Nanobody variants against DNA topoisomerase IV

The surface this nanobody covers on its target, DNA topoisomerase IV from Bacteroidota, is a stretch of beta strands and adjoining loops, where hydrophobic side chains lie among threonines and other polar or charged groups. All structures and binding outcomes here are computed predictions, and none has been measured.

Target sequence: MKKLLILPLLLLLASCYNQERNCKDFKTGKFTFTQVIDSVQKTSTFERSENLQIETFEGKTDTASVRWVNDCECVLQKLNPKNMQEKKSISMRIVTTKKNTYTFEYSYVGEAKKEKGTVTKID

Starting nanobody: EVQLVESGGGLVQPGGSLTLSCAASGFIVSTRIMAWYRQAPGKKRELVAFITPEGDTDYMDSVKGRFTISRDNAKNSVYLQMNSLRAEDTAVYYCAAYDTEIAGWSWGQGTLVTVSS

Backbone model:
Amino acid sequence: MKKLLILPLLLLLASCYNQERNCKDFKTGKFTFTQVIDSVQKTSTFERSENLQIETFEGKTDTASVRWVNDCECVLQKLNPKNMQEKKSISMRIVTTKKNTYTFEYSYVGEAKKEKGTVTKID
Amino acid sequence: EVQLVESGGGLVQPGGSLTLSCAASGFIVSTRIMAWYRQAPGKKRELVAFITPEGDTDYMDSVKGRFTISRDNAKNSVYLQMNSLRAEDTAVYYCAAYDTEIAGWSWGQGTLVTVSS
Repeated sequence: MKKLLILPLLLLLASCYNQERNCKDFKTGKFTFTQVIDSVQKTSTFERSENLQIETFEGKTDTASVRWVNDCECVLQKLNPKNMQEKKSISMRIVTTKKNTYTFEYSYVGEAKKEKGTVTKID
Repeated sequence: EVQLVESGGGLVQPGGSLTLSCAASGFIVSTRIMAWYRQAPGKKRELVAFITPEGDTDYMDSVKGRFTISRDNAKNSVYLQMNSLRAEDTAVYYCAAYDTEIAGWSWGQGTLVTVSS
């Protein structure tokens, strides 16, 4: 039947087409981020508003301004930098999104090394 | 106990001005990130402006040049001066203070701003 042969192809095209990033869901909210530093797993919690990010780790806070340059990319700038490295801006790009998680790349402006990670939205 | 009390909301014509006030108790306003949020009917609460302990300020794009956040440490208060008001500024405005112990905001009760002719 001609209709059955067309339907499987259309479903495949629709499936591929539906793999879009949904970055706007992650512009604001509460999040957790886990990374390995010196072979130790560390988890931080952060809250992001439209132009402000507040990270809380072990009872201390770091604050950064956030400027979205498009739906999936932003620039972070620490508001209370303690040294010259912390004065450097961070370029962050959401690479993939899935339900309540996203993967990202970030780099300090002027540095070629990119870091990757996965973030979970918890509220 | 942290307490934030907003005042100064009301009905104003387009192009008019209002000053919102937030009186804080239970902490010193200069030691925390202070912010104004707003929530219009059917919309998410959004950050309007903030001021850091260091005195850095920033604003949402749509209010830059019209709104000014400020702090009076002697009165332990934060203000939002709103000029050139537009219909889209209609919302409940909330004062907020960031609390590192809970990793979140403490909120006031809100004050309604209505911009209508």

Residues are numbered sequentially along each chain, with no antibody numbering scheme. At the start, the binder's Ile33, Tyr98 and Trp105 gather around target Ile54, while its Leu47 and Phe50 rest against target Leu52. Every replacement is in the binder, and each mutant is made from the parent, meaning the best design so far.

1. If a mutant with arginine in place of Tyr98 were built, would it beat the parent? Probably not; it is predicted to fall far short. In CDR3, Tyr98 lies against target Ile54 and Thr61 and hydrogen-bonds to Thr56. With arginine, no reliable binding arrangement emerges, perhaps because a flexible, charged chain makes a poor cover for the hydrophobic isoleucine.

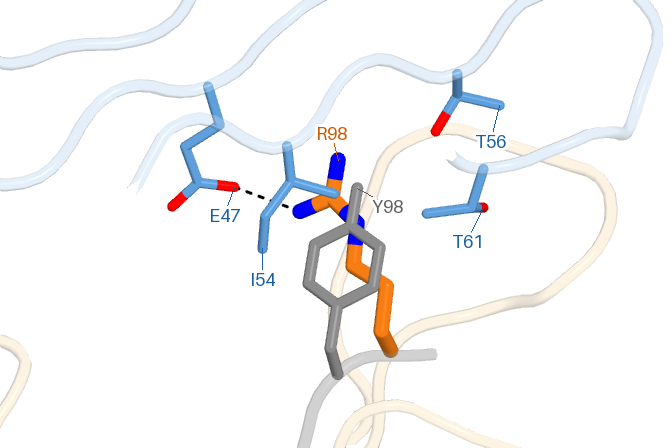
Arginine in place of Tyr98, with the old side chain gray, the new one orange, and target Glu47, Ile54, Thr56 and Thr61 blue. In every panel, a dashed line is a polar contact in that particular model; a bond that most other predictions lack is treated as absent in the text.

2. Is a mutant with aspartate in place of Tyr98 and arginine in place of Ala103 better than the parent, worse, or the same? Far worse, by prediction. Ala103, also in CDR3, touches target Thr56 and makes a backbone hydrogen bond to Lys30. The mutant cannot be placed with confidence. Both replacements bring charge into close contacts, and their effects cannot be separated.

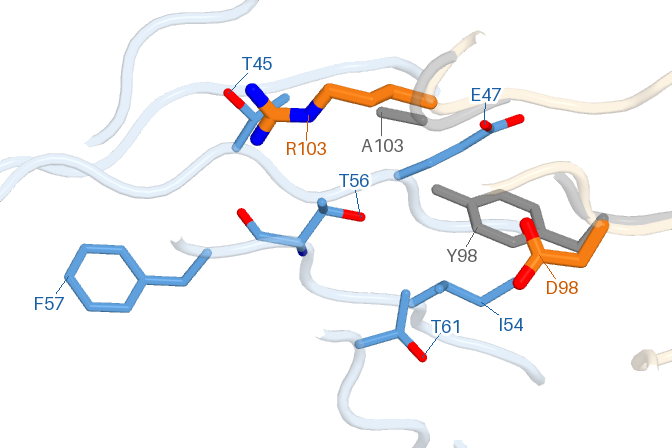
Aspartate in place of Tyr98 and arginine in place of Ala103, laid onto the parent's pose near target Thr45, Glu47, Ile54, Thr56, Phe57 and Thr61.

3. With serine in place of Thr100, would the binder be stronger or weaker? Neither; predicted binding is comparable, and the parent stays. Thr100 in CDR3 rests on target Thr61, whereas serine, a methyl group smaller, only grazes Thr56, Gly59 and Thr61. Binder Ala103 and Trp105 lose some packing, which a new hydrogen bond from binder Glu54 to target Asn80 may offset.

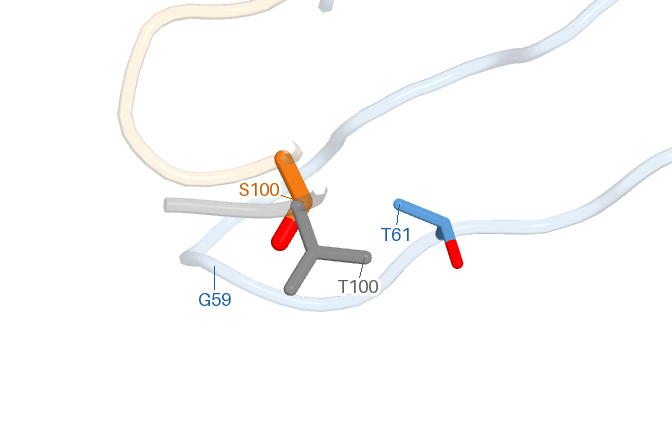
Serine in place of Thr100, beside target Gly59 and Thr61.

4. Is binding enhanced by glycine in place of Asp58 and threonine in place of Tyr98? No, it is predicted to be greatly diminished. Asp58 in CDR2 only brushes target Asn51, so the more obvious loss is the tyrosine ring on target Ile54 and Thr61. Threonine may be too short to substitute, though the mutant's placement is uncertain and glycine could contribute.

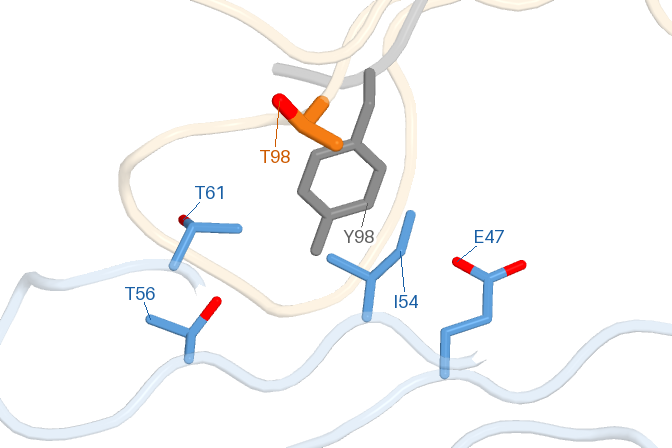
Threonine in place of Tyr98, with target Glu47, Ile54, Thr56 and Thr61.

5. Would a mutant with leucine in place of Asp58 and valine in place of Tyr98 outdo the parent? Probably not; it is expected to bind far less well. No dependable complex is found. Valine is hydrophobic but lacks the tyrosine's reach and its hydroxyl for target Thr56, so greasiness alone may be insufficient. The effect of leucine near target Asn51 remains unresolved.

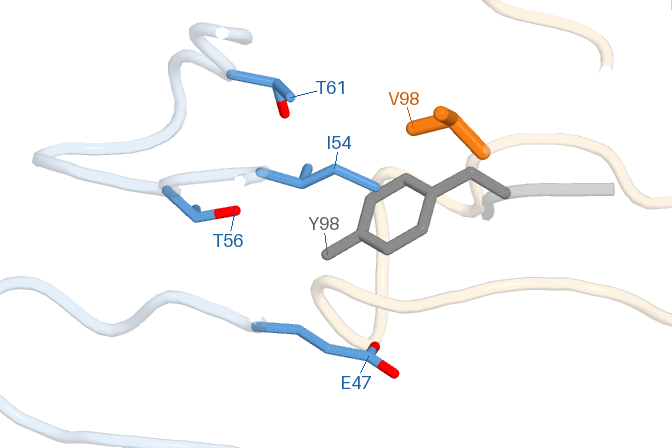
Valine in place of Tyr98, with target Glu47, Ile54, Thr56 and Thr61.

6. How does a mutant with glutamine in place of Ile33 and tryptophan in place of Tyr98 compare with the parent? It is computed to be far worse. Ile33 in CDR1 sits against target Ile54 and Thr63, so both replacements alter the cover over Ile54, and no clear binding mode remains. Polar glutamine may suit that spot poorly, but this pair cannot assign the blame.

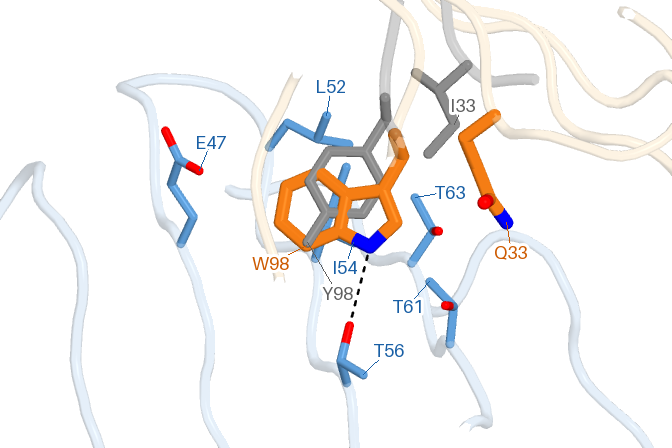
Glutamine in place of Ile33 and tryptophan in place of Tyr98, with target Glu47, Leu52, Ile54, Thr56, Thr61 and Thr63.

7. Would leucine in place of Phe50 make a stronger or a weaker binder? Weaker, the prediction says. This CDR2 ring lies across target Asn51, Leu52 and Leu79. Leucine keeps the hydrophobic character, yet the mutant's position becomes uncertain, which suggests that the broad, flat ring spans these residues better.

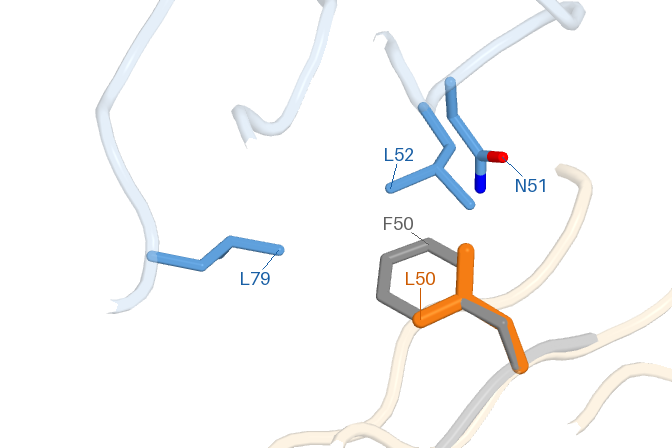
Leucine in place of Phe50, laid onto the parent's pose beside target Asn51, Leu52 and Leu79.

8. Does lysine in place of Trp105 enhance binding? No, predicted binding drops sharply. Trp105 in CDR3 hydrogen-bonds to target Glu47 while covering Leu52 and Ile54. Lysine could in principle pair with the glutamate, but no convincing complex results, probably because a thin, charged chain cannot replace the ring's nonpolar face.

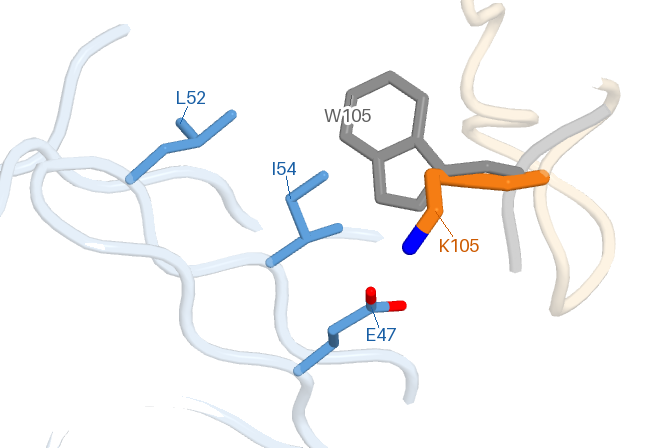
Lysine in place of Trp105, laid onto the parent's pose beside target Glu47, Leu52 and Ile54.

9. Assuming tyrosine in place of Asp58 and histidine in place of Thr100, would the mutant beat the parent? Probably not; it is predicted to fall short. Rings replace two small side chains, one skimming target Asn51 and the other resting on Thr61. Crowding is possible at either site, but the modelled arrangement is too uncertain to tell.

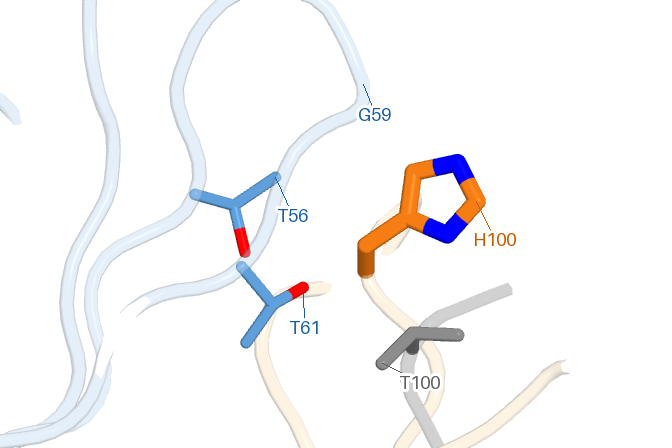
Histidine in place of Thr100, near target Thr56, Gly59 and Thr61.

10. Is asparagine in place of Asp58 better, worse, or the same for binding? Worse, as computed. Aspartate scarcely reaches target Asn51, while its neutral counterpart forms a hydrogen bond to it. The contacts do not explain the decline, a reminder that an added hydrogen bond need not improve a design.

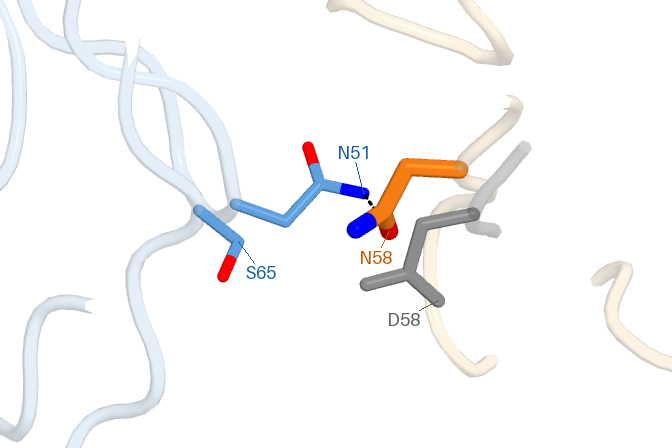
Asparagine in place of Asp58, with target Asn51 and Ser65.

11. With glutamine in place of Asp56 and aspartate in place of Thr100, is the binder stronger or weaker? Stronger by prediction, and this mutant becomes the parent. Asp56 in CDR2 hardly meets target Leu79, but the longer glutamine lies against it and hydrogen-bonds to its backbone and to target Asn80. Asp100 keeps the packing on target Thr61 and adds a hydrogen bond.

Binder Glu54 also bonds to target Asn80, while Phe50 loses its packing on target Asn51 and Trp105 on target Leu52. The new polar contacts plausibly outweigh those losses, though neither replacement can take sole credit.

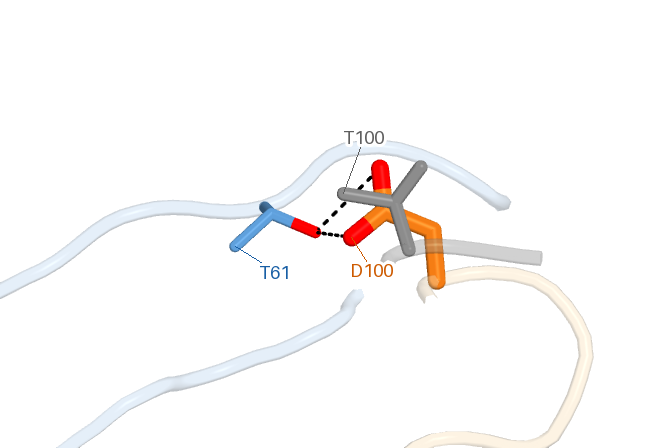
Aspartate in place of Thr100, beside target Thr61.

12. Is binding enhanced by asparagine in place of Asp58 and arginine in place of Gly104? No, it is predicted to be diminished. Gly104 in CDR3 lightly touches target Lys30 and Glu47, and arginine puts a positive charge near that lysine. Repulsion may contribute, although Asn58, again bonded to target Asn51, is already unfavorable alone in the earlier parent. Binder Trp105 regains target Leu52 without rescuing the mutant.

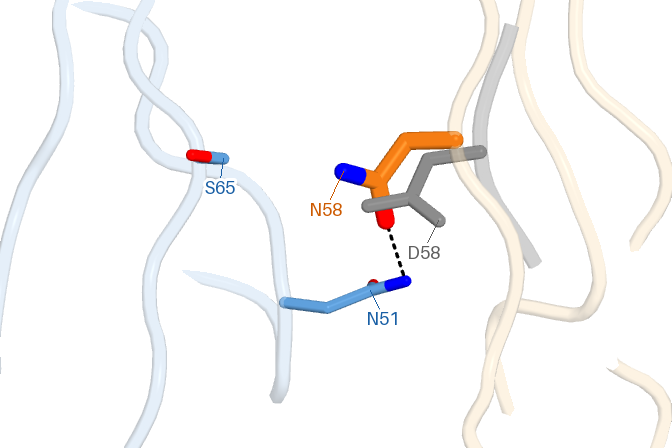
Asparagine in place of Asp58, near target Asn51 and Ser65.

13. Would a mutant with serine in place of Ala103 and tyrosine in place of Gly104 beat the parent? Probably not; it is expected to bind less well. Serine preserves the backbone hydrogen bond to target Lys30, and tyrosine merely brushes that lysine. The contacts offer little explanation, though the loop may benefit from glycine's flexibility.

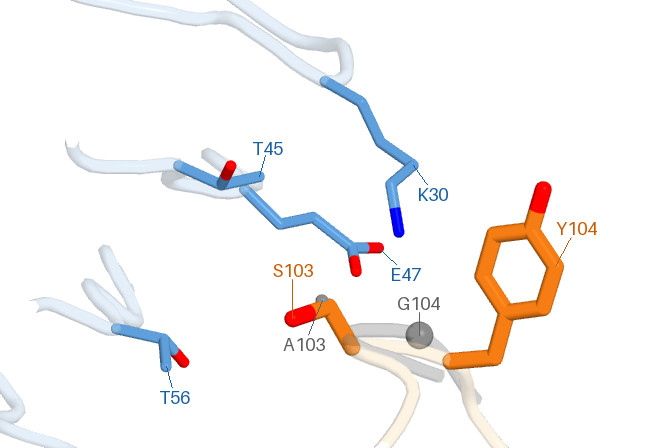
Serine in place of Ala103 and tyrosine in place of Gly104, with target Lys30, Thr45, Glu47 and Thr56.

14. Is a mutant with asparagine in place of Gln56 and tryptophan in place of Tyr98 better, worse, or the same? Better, as modelled, and both replacements are carried forward. In this parent Tyr98 rests only on target Ile54, whereas tryptophan reaches Glu47 too. Asn56 keeps the bond to the backbone of target Leu79 but gives up glutamine's other contacts, and binder Ala103 loses its bond to target Lys30.

The larger ring may supply the gain, though it is not tested alone. Its presence here casts suspicion on Gln33 in mutant 6, allowing for the different parent.

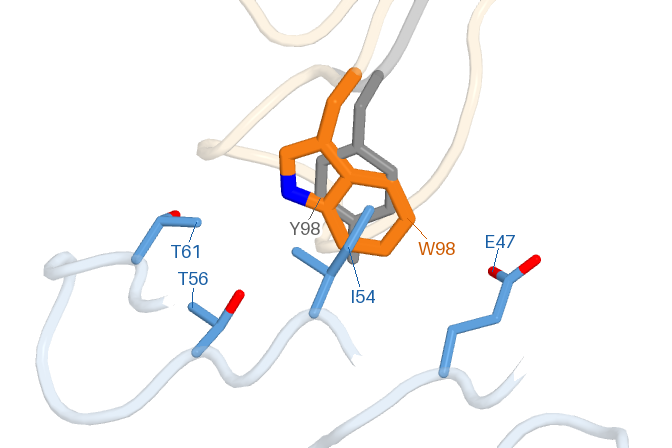
Tryptophan in place of Tyr98, with target Glu47, Ile54, Thr56 and Thr61.

15. Would threonine in place of Trp105 give a stronger or a weaker binder? Much weaker, by prediction. Threonine still hydrogen-bonds to target Glu47 but no longer covers Ile54. Since the polar link survives, much of the tryptophan's value appears to lie in its hydrophobic bulk.

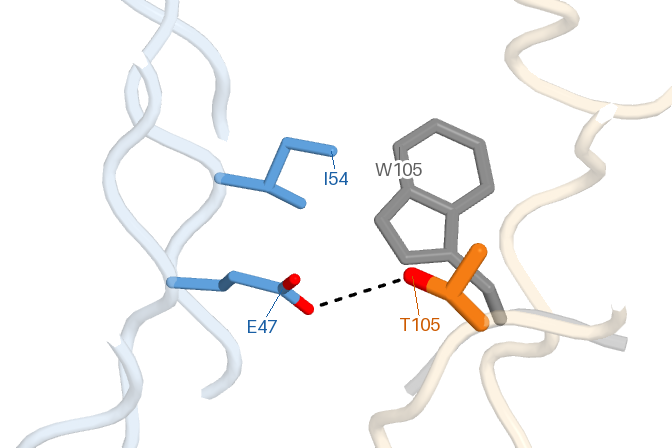
Threonine in place of Trp105, beside target Glu47 and Ile54.

16. Do valine in place of Ile33 and proline in place of Trp98 enhance binding? No, computed binding is greatly diminished. The nanobody shifts, with residue 33 leaving target Ile54 and Thr63 for Leu79, and residue 98 keeping target Ile54 but trading Glu47 for Thr61. CDR2 gains contacts with target Asn51 and Leu79, while binder Tyr37 and Glu54 lose their bonds to target Ser49 and Asn80, respectively. Smaller side chains, or proline's rigid backbone, may unsettle the fit.

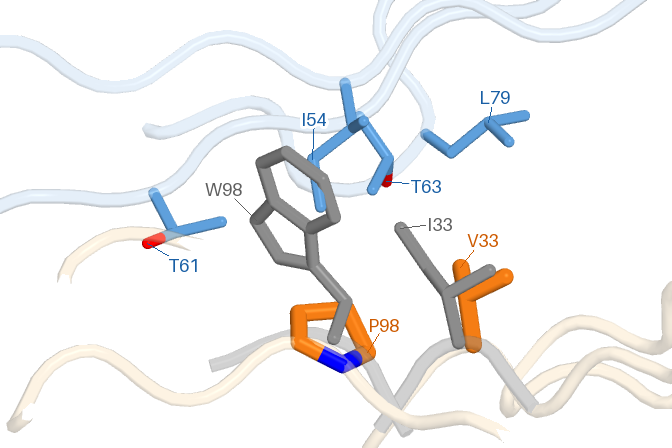
Valine in place of Ile33 and proline in place of Trp98, with the parent laid onto the new pose near target Ile54, Thr61, Thr63 and Leu79.

17. If a mutant with isoleucine in place of Thr57 were built, would it beat the parent? Most likely, yes; it is predicted to bind better and becomes the parent. Neither side chain at this CDR2 position makes lasting contact with the target, but neighboring Asn56 now settles against target Leu79. The benefit may be indirect, through the shape of the loop.

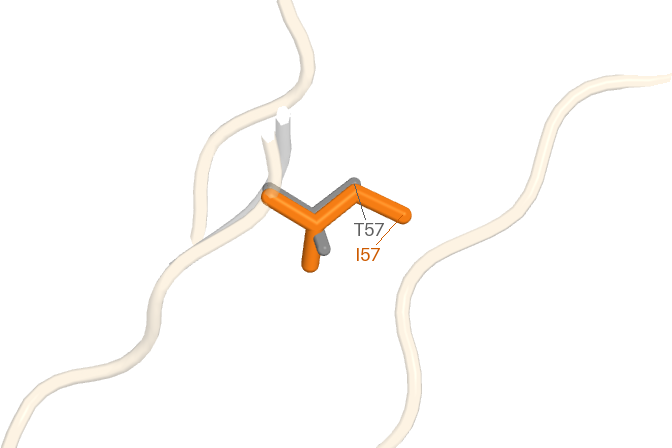
Isoleucine in place of Thr57, with no target residue close enough to be drawn.

18. Is a mutant with leucine in place of both Ile33 and Trp105 better, worse, or the same? Far worse, by prediction. Leu33 keeps target Ile54 but exchanges Thr63 for Leu52. Leu105 only grazes target Glu47, losing the hydrogen bond and the contact with Ile54, and binder Asn56 loses its packing on target Leu79. The result fits the other replacements of Trp105, though Leu33 may share responsibility.

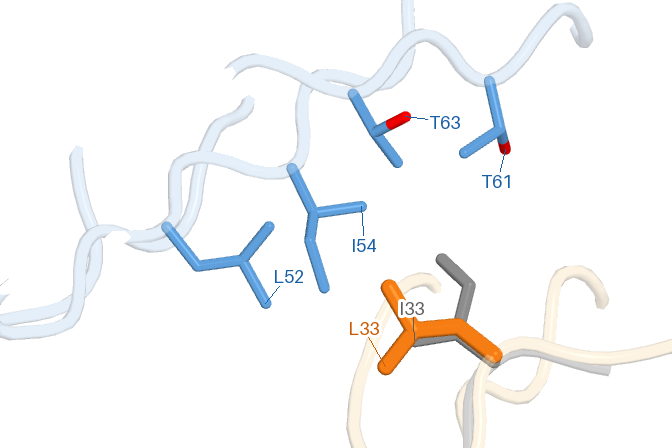
Leucine in place of Ile33, with target Leu52, Ile54, Thr61 and Thr63.

The best design overall is mutant 17, predicted to bind far better than the start, with a confidently modelled interface. It carries asparagine in place of Asp56, isoleucine in place of Thr57, tryptophan in place of Tyr98 and aspartate in place of Thr100.

Final nanobody: EVQLVESGGGLVQPGGSLTLSCAASGFIVSTRIMAWYRQAPGKKRELVAFITPEGNIDYMDSVKGRFTISRDNAKNSVYLQMNSLRAEDTAVYYCAAWDDEIAGWSWGQGTLVTVSS

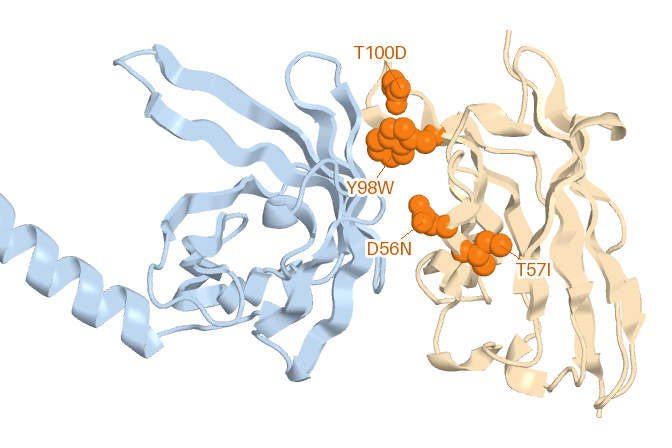
The whole final complex, with the target pale blue, the binder pale orange and the side chains that differ from the start shown as orange spheres.

The predictions favor a binder that covers target Ile54 with substantial hydrophobic side chains: isoleucine at 33, an aromatic ring at 98 (tryptophan in the best design), and tryptophan at 105, which also hydrogen-bonds to target Glu47. Alongside them, binder Leu47 rests on target Ser49 and Leu52, and binder Phe50 spans target Leu52 and Leu79.

Around that center, they favor polar partners. Binder Glu54 and Asn56 bond to target Asn80, and binder Asp100 to target Thr61, while binder Tyr59 and Ala103 make backbone hydrogen bonds with target Asn51 and Lys30, respectively. Isoleucine at binder position 57 appears to help indirectly.

The predictions argue against giving up the binder's rings at 50, 98 or 105, even for hydrophobic substitutes. They also favor keeping Asp58 and, more tentatively, avoiding bulky or positively charged side chains at binder positions 103 and 104, next to target Lys30.